A binder for this site on a bacterial DUF86 domain-containing protein faces a mixed chemical problem. It has to cover a loop of nonpolar and aromatic side chains while accommodating the acidic and basic groups on the helices nearby. All structures and outcomes here are computed, and no binding has been measured.

Target sequence: MMFLSRLNMSKSPINYIRHIGEEVDFIISAMSGKTFQNLTDDLVLQKAIVRSLEIIGEATKRVDDSFRKKYPLVYWREMAGTRDRLIHDYFDIDYQVVWDIIQNDIPVLKEQVNLILKDEIGK

Starting design, an 82-residue minibinder: NNPNLTPEERAWAEKELPSLFIQLESPLKRLAAKIAELIAAIKAGGKGGEEHAKSLIRIIKGVIGSIDNTTDSIEDVEEDLN

A model of the two together, with the target as the first chain:
């Protein structure tokens, strides 16, 4: 507890990291065994995945710079910009980008979240 | 040689710097692969090829973002050491 206070954790960056991890786990579970066509054919799945990606981006934006500098291997800028990467045009979501994020970025993010939590909590 | 660093802070920075350089390998390889896909989409042409190319450009911007993140971190660590 005191260690986290020393890191200026009044805004609880660990809580934001835990929330990111929960959304990452949801995306992985929801997309398990799914194809690109499954994603493009399922409006409910689309909305759930996009919502989770938006939450990841917003939670990342709330992690302060001093905490981000402690974990320079983490792709903070890319995570914070997730929503902007989804928008194909002014009003449309690009599901090829969504698919790429699920396949290539989400597994990396899971590893990075686990690394932070292990280091901060001492598990 | 920054005299404001504790020995522990200096050791941490000197350990992180090689890891940051190694971290560039994955996004650089991915960038090369996405550029090849982009070229193929352009050659295919048509509305399908154009839409695919637009998606690849956005994906490439994300990969470049990862590279920029790592190079910014390298610069920050090097500034702290000096």
């Amino acid at each position: 507890m005191m260690f986290l206070s020393r890191l200026n954790m009044s805004k609880s960056p660990i809580n934001y990291i835990r929330h990111i991890g929960e959304e990452v786990d949801f995306i992985i579970s929801a997309m398990s065994g799914k194809t690109f066509q499954n994603l493009t054919d399922d409006l409910v799945l689309q909305k759930a995945i996009v919502r989770s990606l938006e939450i990841i981006g917003e939670a990342t934006k709330r992690v302060d710079d001093s905490f981000r500098k402690k974990y320079p291997l983490v792709y903070w800028r890319e995570m914070a910009g997730t929503r902007d990467r989804l928008i194909h045009d002014y009003f449309d979501i690009d599901y090829q980008v969504v698919w790429d994020i699920i396949q290539n970025d989400i597994p990396v993010l899971k590893e990075q979240v686990n690394l932070i939590l292990k280091d901060e909590i001492g598990k | 040689n920054n005299p404001n660093l504790t020995p522990e802070e200096r050791a941490w920075a000197e350990k992180e710097l090689p890891s940051l350089f190694i971290q560039l390998e994955s996004p650089l390889k991915r960038l090369a692969a996405k550029i090849a896909e982009l070229i193929a989409a352009i050659k295919a042409g048509g509305k399908g090829g154009e839409e695919h190319a637009k998606s690849l450009i956005r994906i490439i911007k994300g990969v470049i973002g990862s590279i920029d993140n790592t190079t910014d971190s390298i610069e920050d660590v090097e500034e702290d050491l000096n």

Two binder helices form the interface. On helix 1, Trp12, Ser19, Leu20 and Gln23 meet the target loop from Pro72 to Tyr75, while Arg30 and Lys34 pair with target aspartates. On helix 2, His52, Ser55, Arg58 and Ile59 gather around the target's Gln96 and Val97, and Ser66, Asp68 and Asn69 face its stretch from Val74 to Glu78. Each candidate is made from the working design, the best so far, and compared with it.

Q23M + R58E is predicted to weaken binding greatly. In the starting design, binder Gln23 hydrogen-bonds to the backbone of target Leu73, and binder Arg58 rests against target His88 and Val97. Methionine cannot donate that hydrogen bond, and glutamate reverses a charge. Either could matter, but the candidate has no reliable modelled placement.

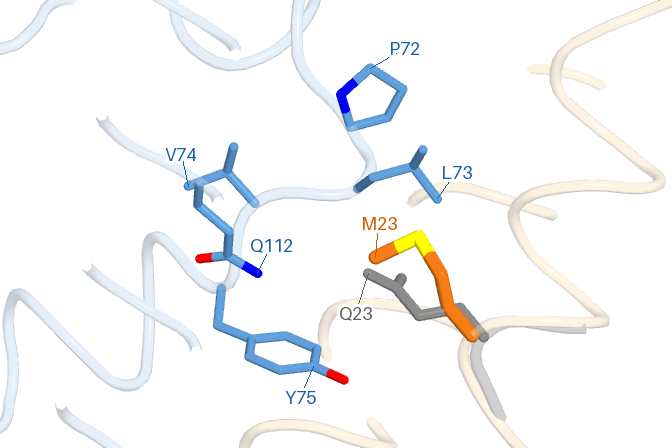
Q23M overlaid on the working design's pose near target Leu73 and Tyr75, with the old side chain gray, the new one orange and target residues blue. The close-ups each come from a single predicted structure, whose polar contacts are dashed; the description keeps to bonds found in a majority of the models.

R30W + G65S is a much poorer predicted binder. Binder Arg30 forms salt bridges with target Asp100 and Asp105, whereas binder Gly65 only grazes target Arg77. No dependable complex emerges, though putting a bulky, neutral ring where a cation serves two carboxylates is the likelier cause.

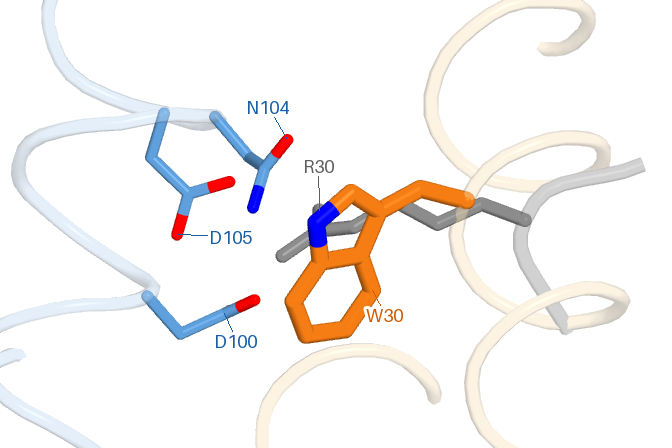
R30W superimposed on the working design's pose, beside target Asp100, Asn104 and Asp105.

P27V + S66I is expected to reduce affinity sharply. Binder Pro27 hardly reaches target Tyr75, while binder Ser66 lies against that ring and hydrogen-bonds to target Glu78. Isoleucine has no hydroxyl to offer, and replacing proline may reshape helix 1. With the new placement uncertain, both remain inferences.

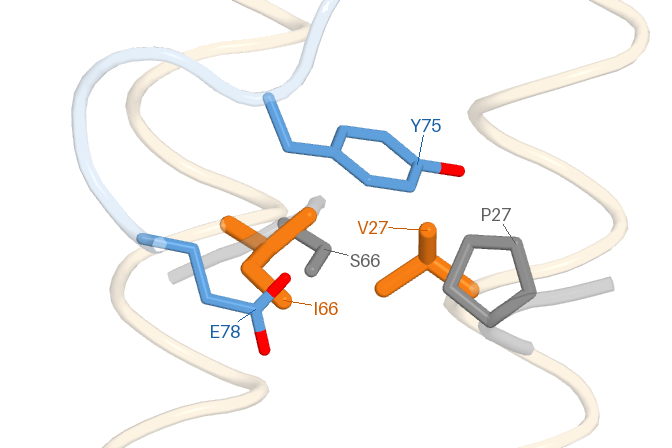
P27V + S66I laid over the working design's pose, with target Tyr75 and Glu78.

With L20Q + I59Q, the design is predicted to bind far worse. Binder Leu20 covers target Pro72 and Leu73, and binder Ile59 sits on target Val97 and Asp100. Polar amides probably spoil nonpolar packing on both helices at once, although there is no trustworthy pose to inspect.

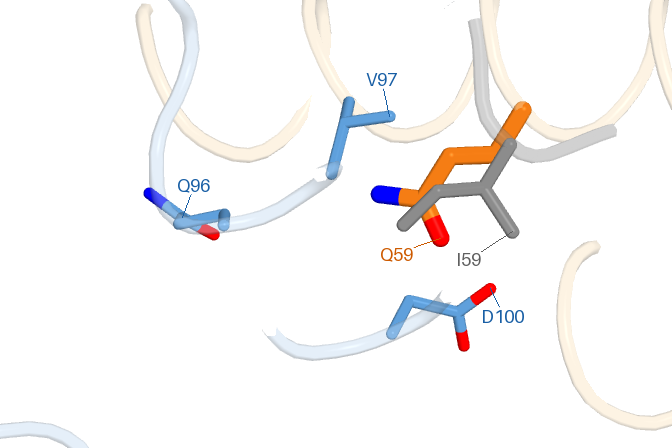
I59Q overlaid on the working design's pose, facing target Gln96, Val97 and Asp100.

L20I + S73Q makes a far poorer predicted binder. Binder Ser73 has only a glancing contact with target Pro72, so suspicion falls on the binder's Leu20. Isoleucine is just as nonpolar but branches closer to the backbone, which may fit the target loop less well. The modelled arrangement is too uncertain to confirm this.

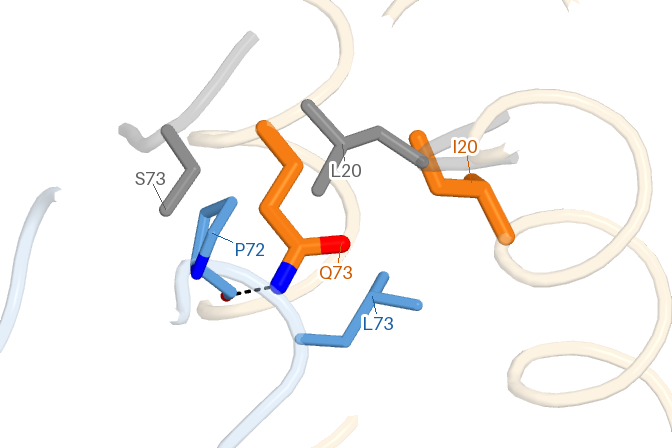
L20I + S73Q with target Pro72 and Leu73.

E16M + N69E is predicted to strengthen binding greatly. On helix 1, Glu16 scarcely meets target Pro72 and Leu73, whereas Met16 lays a flexible, nonpolar chain against both. On helix 2, Asn69 hydrogen-bonds to the backbone of target Val74 and Arg77; Glu69 instead bonds to the backbone of Trp76, Arg77 and Glu78 and packs along Tyr75 to Arg77. A carboxylate suits a row of backbone NH groups, which may offset the like charge of target Glu78.

Elsewhere, binder Trp12 gains contact with target Lys70 and binder Gln23 bonds to target Tyr75, while binder Ser66 loses its bond to Glu78. Neither mutation can be credited alone, and both enter the working design.

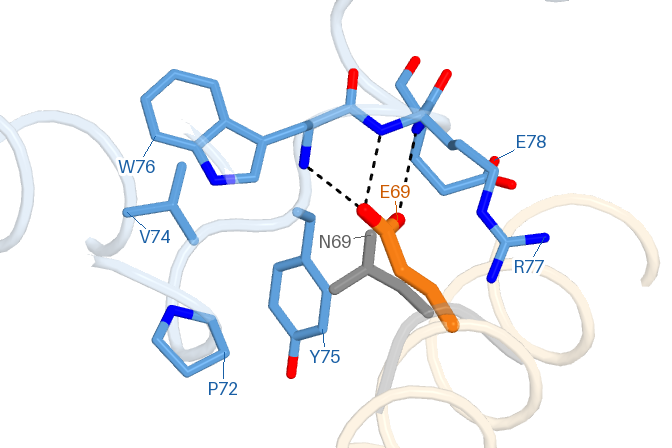
N69E beside target Val74, Tyr75, Trp76, Arg77 and Glu78.

R58H + E69R is expected to reduce affinity severely. In the working design, binder Arg58 hydrogen-bonds to target His88 and forms a salt bridge with target Asp94, links that a shorter, mostly neutral histidine would struggle to keep. Arginine at binder position 69 is ill suited to accepting bonds from backbone NH groups. Both explanations are tentative, since no credible pose results.

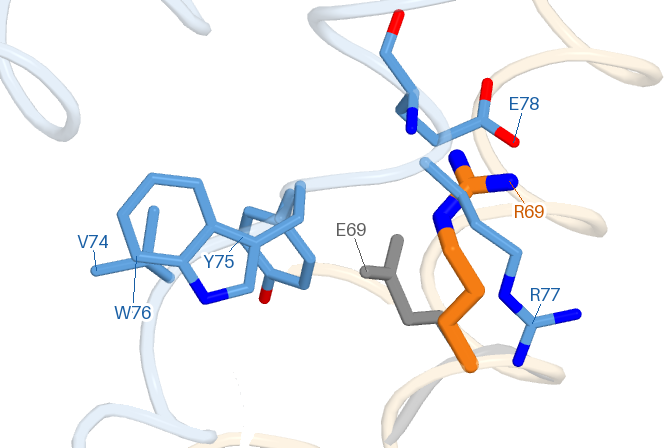
E69R superimposed on the working design's pose, along target Val74 to Glu78.

The K34N + S66W candidate is predicted to bind worse. Binder Asn34 gives up the salt bridge that lysine makes with target Asp100. Binder Trp66 reaches beyond target Tyr75 to Glu78, Asp105 and Val108, but binder Glu69 loses its packing against target Trp76. The added contact may be worth little when it places a large ring against two acids.

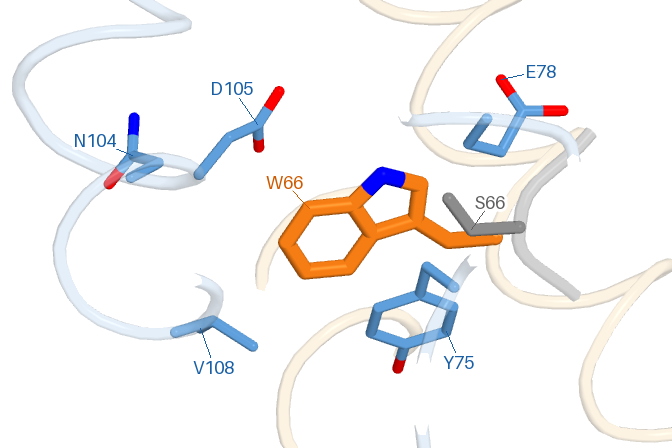
S66W among target Tyr75, Glu78, Asp105 and Val108.

L20V + K34A is predicted to weaken binding by a wide margin. Binder Val20 still touches target Pro72 and Leu73, while binder Ala34 loses the link to target Asp100. The shorter valine may cover the loop less snugly, but the contacts alone do not explain so large a drop.

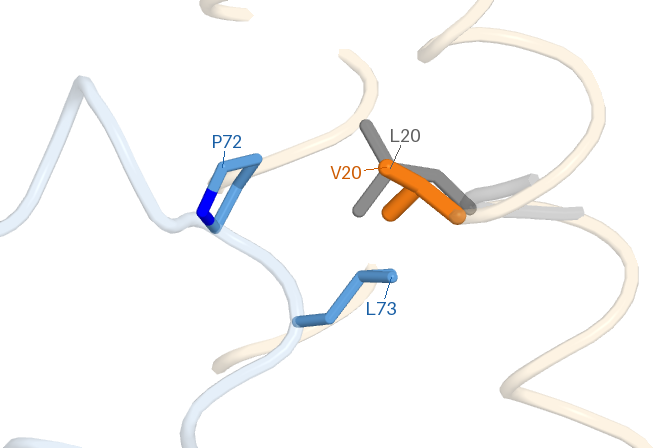
L20V against target Pro72 and Leu73.

I59W + D72Y yields a much poorer predicted binder. Binder Trp59 meets target Arg85 in place of Val97 and Asp100, and binder Tyr72 forfeits the salt bridge from aspartate to target Arg77. The binder's Gln23, Arg30 and His52 also lose polar links to target Tyr75, Asp100 and Gln96, respectively. Such scattered losses suggest that the extra bulk shifts the whole binder.

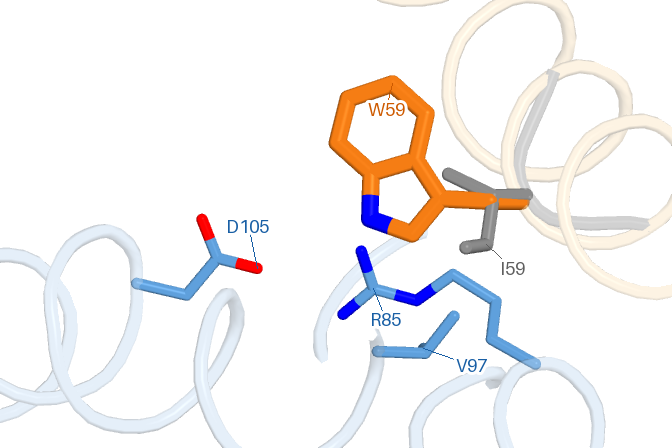
I59W with the working design laid onto the new pose, near target Arg85, Val97 and Asp105.

G48E + D72E leaves predicted affinity about the same. Binder position 48 makes no lasting target contact with either side chain, and binder Glu72 keeps the salt bridge to target Arg77, which suggests that either acid serves there. Binder Gln23 loses its bond to target Tyr75. Neither mutation is carried forward.

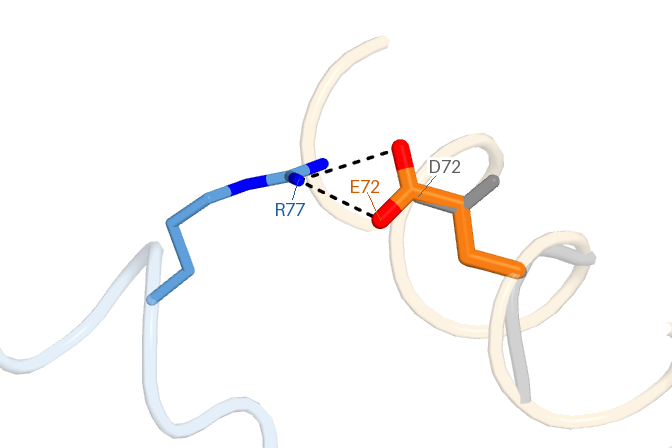
D72E next to target Arg77.

R58V + I59L is expected to reduce affinity. Binder Val58 touches target Arg85 and Val97 but drops arginine's links to His88 and Asp94, while binder Leu59 keeps isoleucine's partners. Helix 1 gains contacts with target Tyr75, its Arg30 exchanges target Asp100 and Asn104 for Glu78, and binder Ser55 leaves target Gln96. The lost polar links at position 58 are a plausible cause.

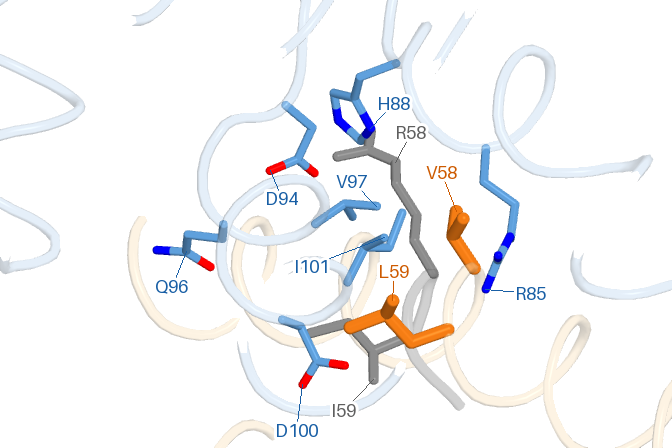
R58V + I59L with target Arg85, His88, Asp94, Val97 and Asp100.

For G65K + E69Q, predicted binding is essentially unchanged. Binder Lys65 adds packing against target Arg77. Binder Gln69 keeps backbone bonds to target Trp76 and Arg77 and trades the one to Glu78 for Pro72 and Val74, as an amide can both donate and accept. Binder Arg30 and Ser66 also engage target Glu78. Backbone bonding may therefore matter more than negative charge at position 69. The working design stays as it is.

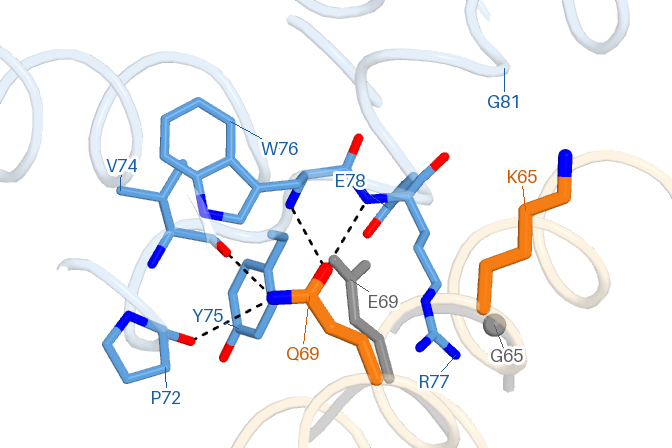
G65K + E69Q near target Pro72 and Val74 to Glu78.

E51K + S66K is a better predicted binder. Binder position 51 goes from brushing target Gln96 to having no stable contact. Binder Lys66 retains serine's contact with target Tyr75, extends along Glu78 and forms a salt bridge with Asp105. A long chain with a positive tip seems to suit this acidic patch, despite nearby target Arg85 and the loss of binder Lys34's bridge to target Asp100. The charge reversal at position 51 may also contribute, and both mutations join the working design.

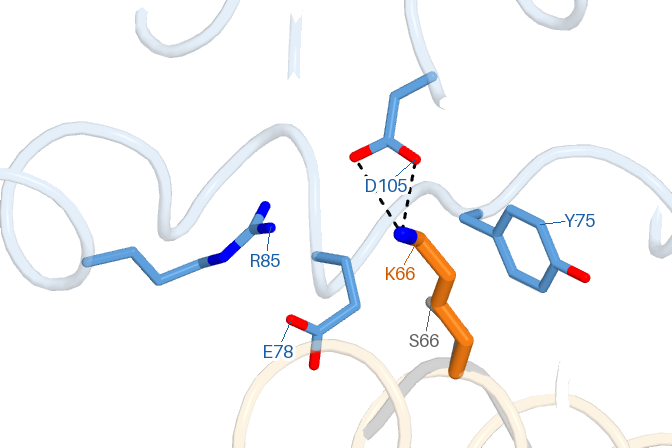
S66K among target Tyr75, Glu78, Arg85 and Asp105.

H52S + K66L is predicted to bind much worse. Binder His52 hydrogen-bonds to target Gln96, a distance serine may be too short to span, and leucine cannot replace binder Lys66's ion pair with target Asp105. The candidate cannot be placed reliably, so its new contacts are unknown.

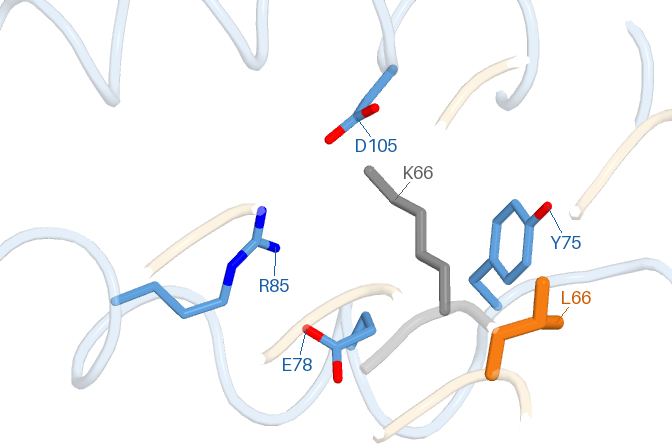
K66L overlaid on the working design's pose, with target Tyr75, Glu78, Arg85 and Asp105.

Q23L + K66L is expected to reduce affinity steeply. Binder Gln23 bonds to both the backbone of target Leu73 and to Tyr75. Leucine could keep some packing there but neither bond, and the charge at binder position 66 goes too. No convincing complex forms in the model, perhaps because nonpolar contact cannot replace these directed interactions.

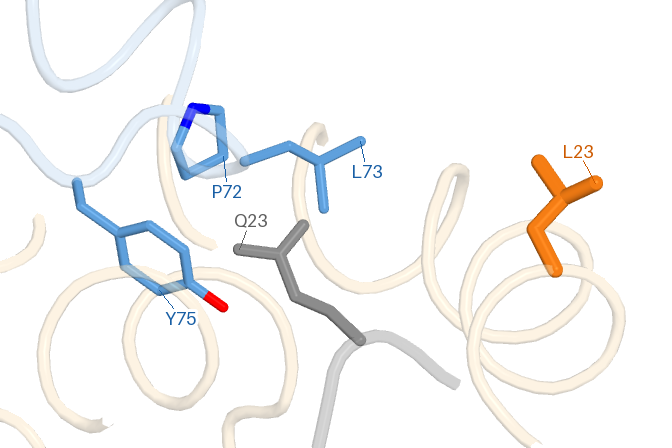
Q23L laid over the working design's pose, near target Pro72, Leu73 and Tyr75.

L20A + R30E is predicted to weaken binding drastically. Alanine removes most of the binder side chain covering target Pro72 and Leu73. Glutamate at binder position 30 would face target Asp100 and Asp105, probably turning attraction into repulsion, though the resulting geometry is unresolved.

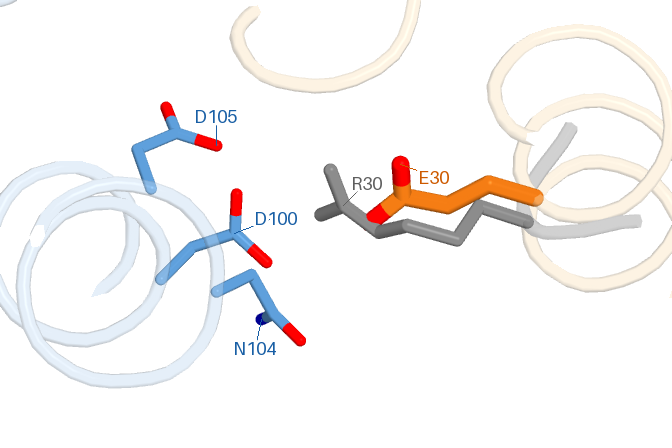
R30E superimposed on the working design's pose, facing target Asp100, Asn104 and Asp105.

K66Y + T70G gives a far poorer predicted binder. Tyrosine lacks the charge that links binder Lys66 to target Asp105. Binder Thr70 only skims target Tyr75, but glycine there could loosen helix 2. The model offers no firm pose in which to check either idea.

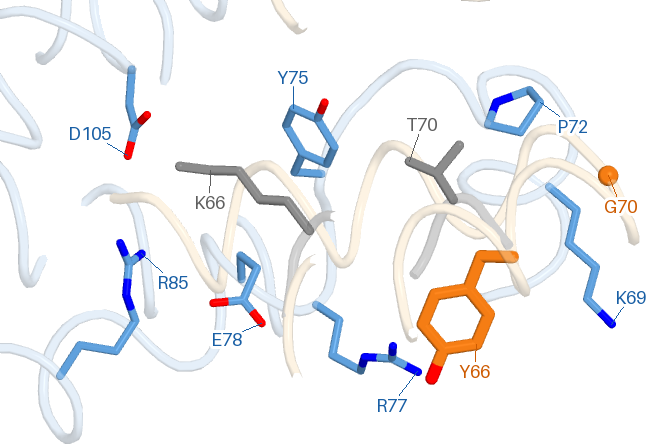
K66Y + T70G overlaid on the working design's pose, near target Tyr75, Glu78 and Asp105.

The best design overall carries E16M + E51K + S66K + N69E. It is predicted to bind far better than the start, and its interface is modelled with confidence.

Final sequence: NNPNLTPEERAWAEKMLPSLFIQLESPLKRLAAKIAELIAAIKAGGKGGEKHAKSLIRIIKGVIGKIDETTDSIEDVEEDLN

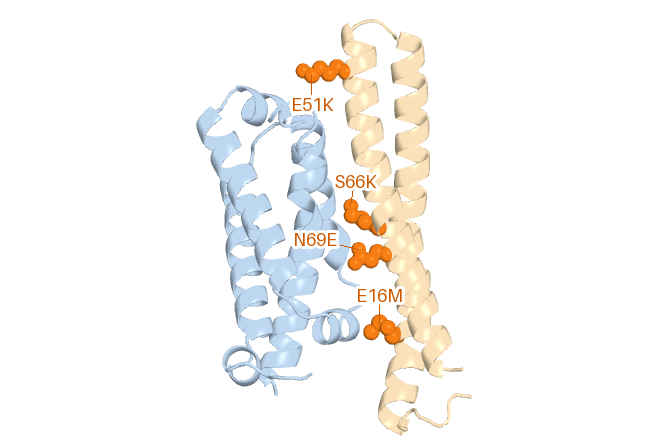
The final complex, with the target pale blue, the binder pale orange and side chains that differ from the start as orange spheres.

The predictions favor nonpolar cover for the target's Pro72 and Leu73, supplied by binder Trp12, Met16 and Leu20, with Gln23 hydrogen-bonding alongside. At binder position 69 they favor glutamate, or apparently glutamine, to bond with the target backbone around Trp76 and Arg77. The target's aspartates call for long, positive binder side chains: Arg30 for Asp100 and Asp105, Lys66 for Asp105, and Arg58 for Asp94. A medium-sized aliphatic residue at binder position 59, His52 facing target Gln96, and an acid at position 72 facing target Arg77 complete the pattern.

Because the mutations come in pairs, the cost of any one is an inference. With that caution, the predictions argue against replacing binder Leu20, even with isoleucine or valine, and against nonpolar residues at position 23. They also disfavor removing the positive charge at 30, 58 or 66, placing a polar or very bulky residue at 59, and putting arginine at 69.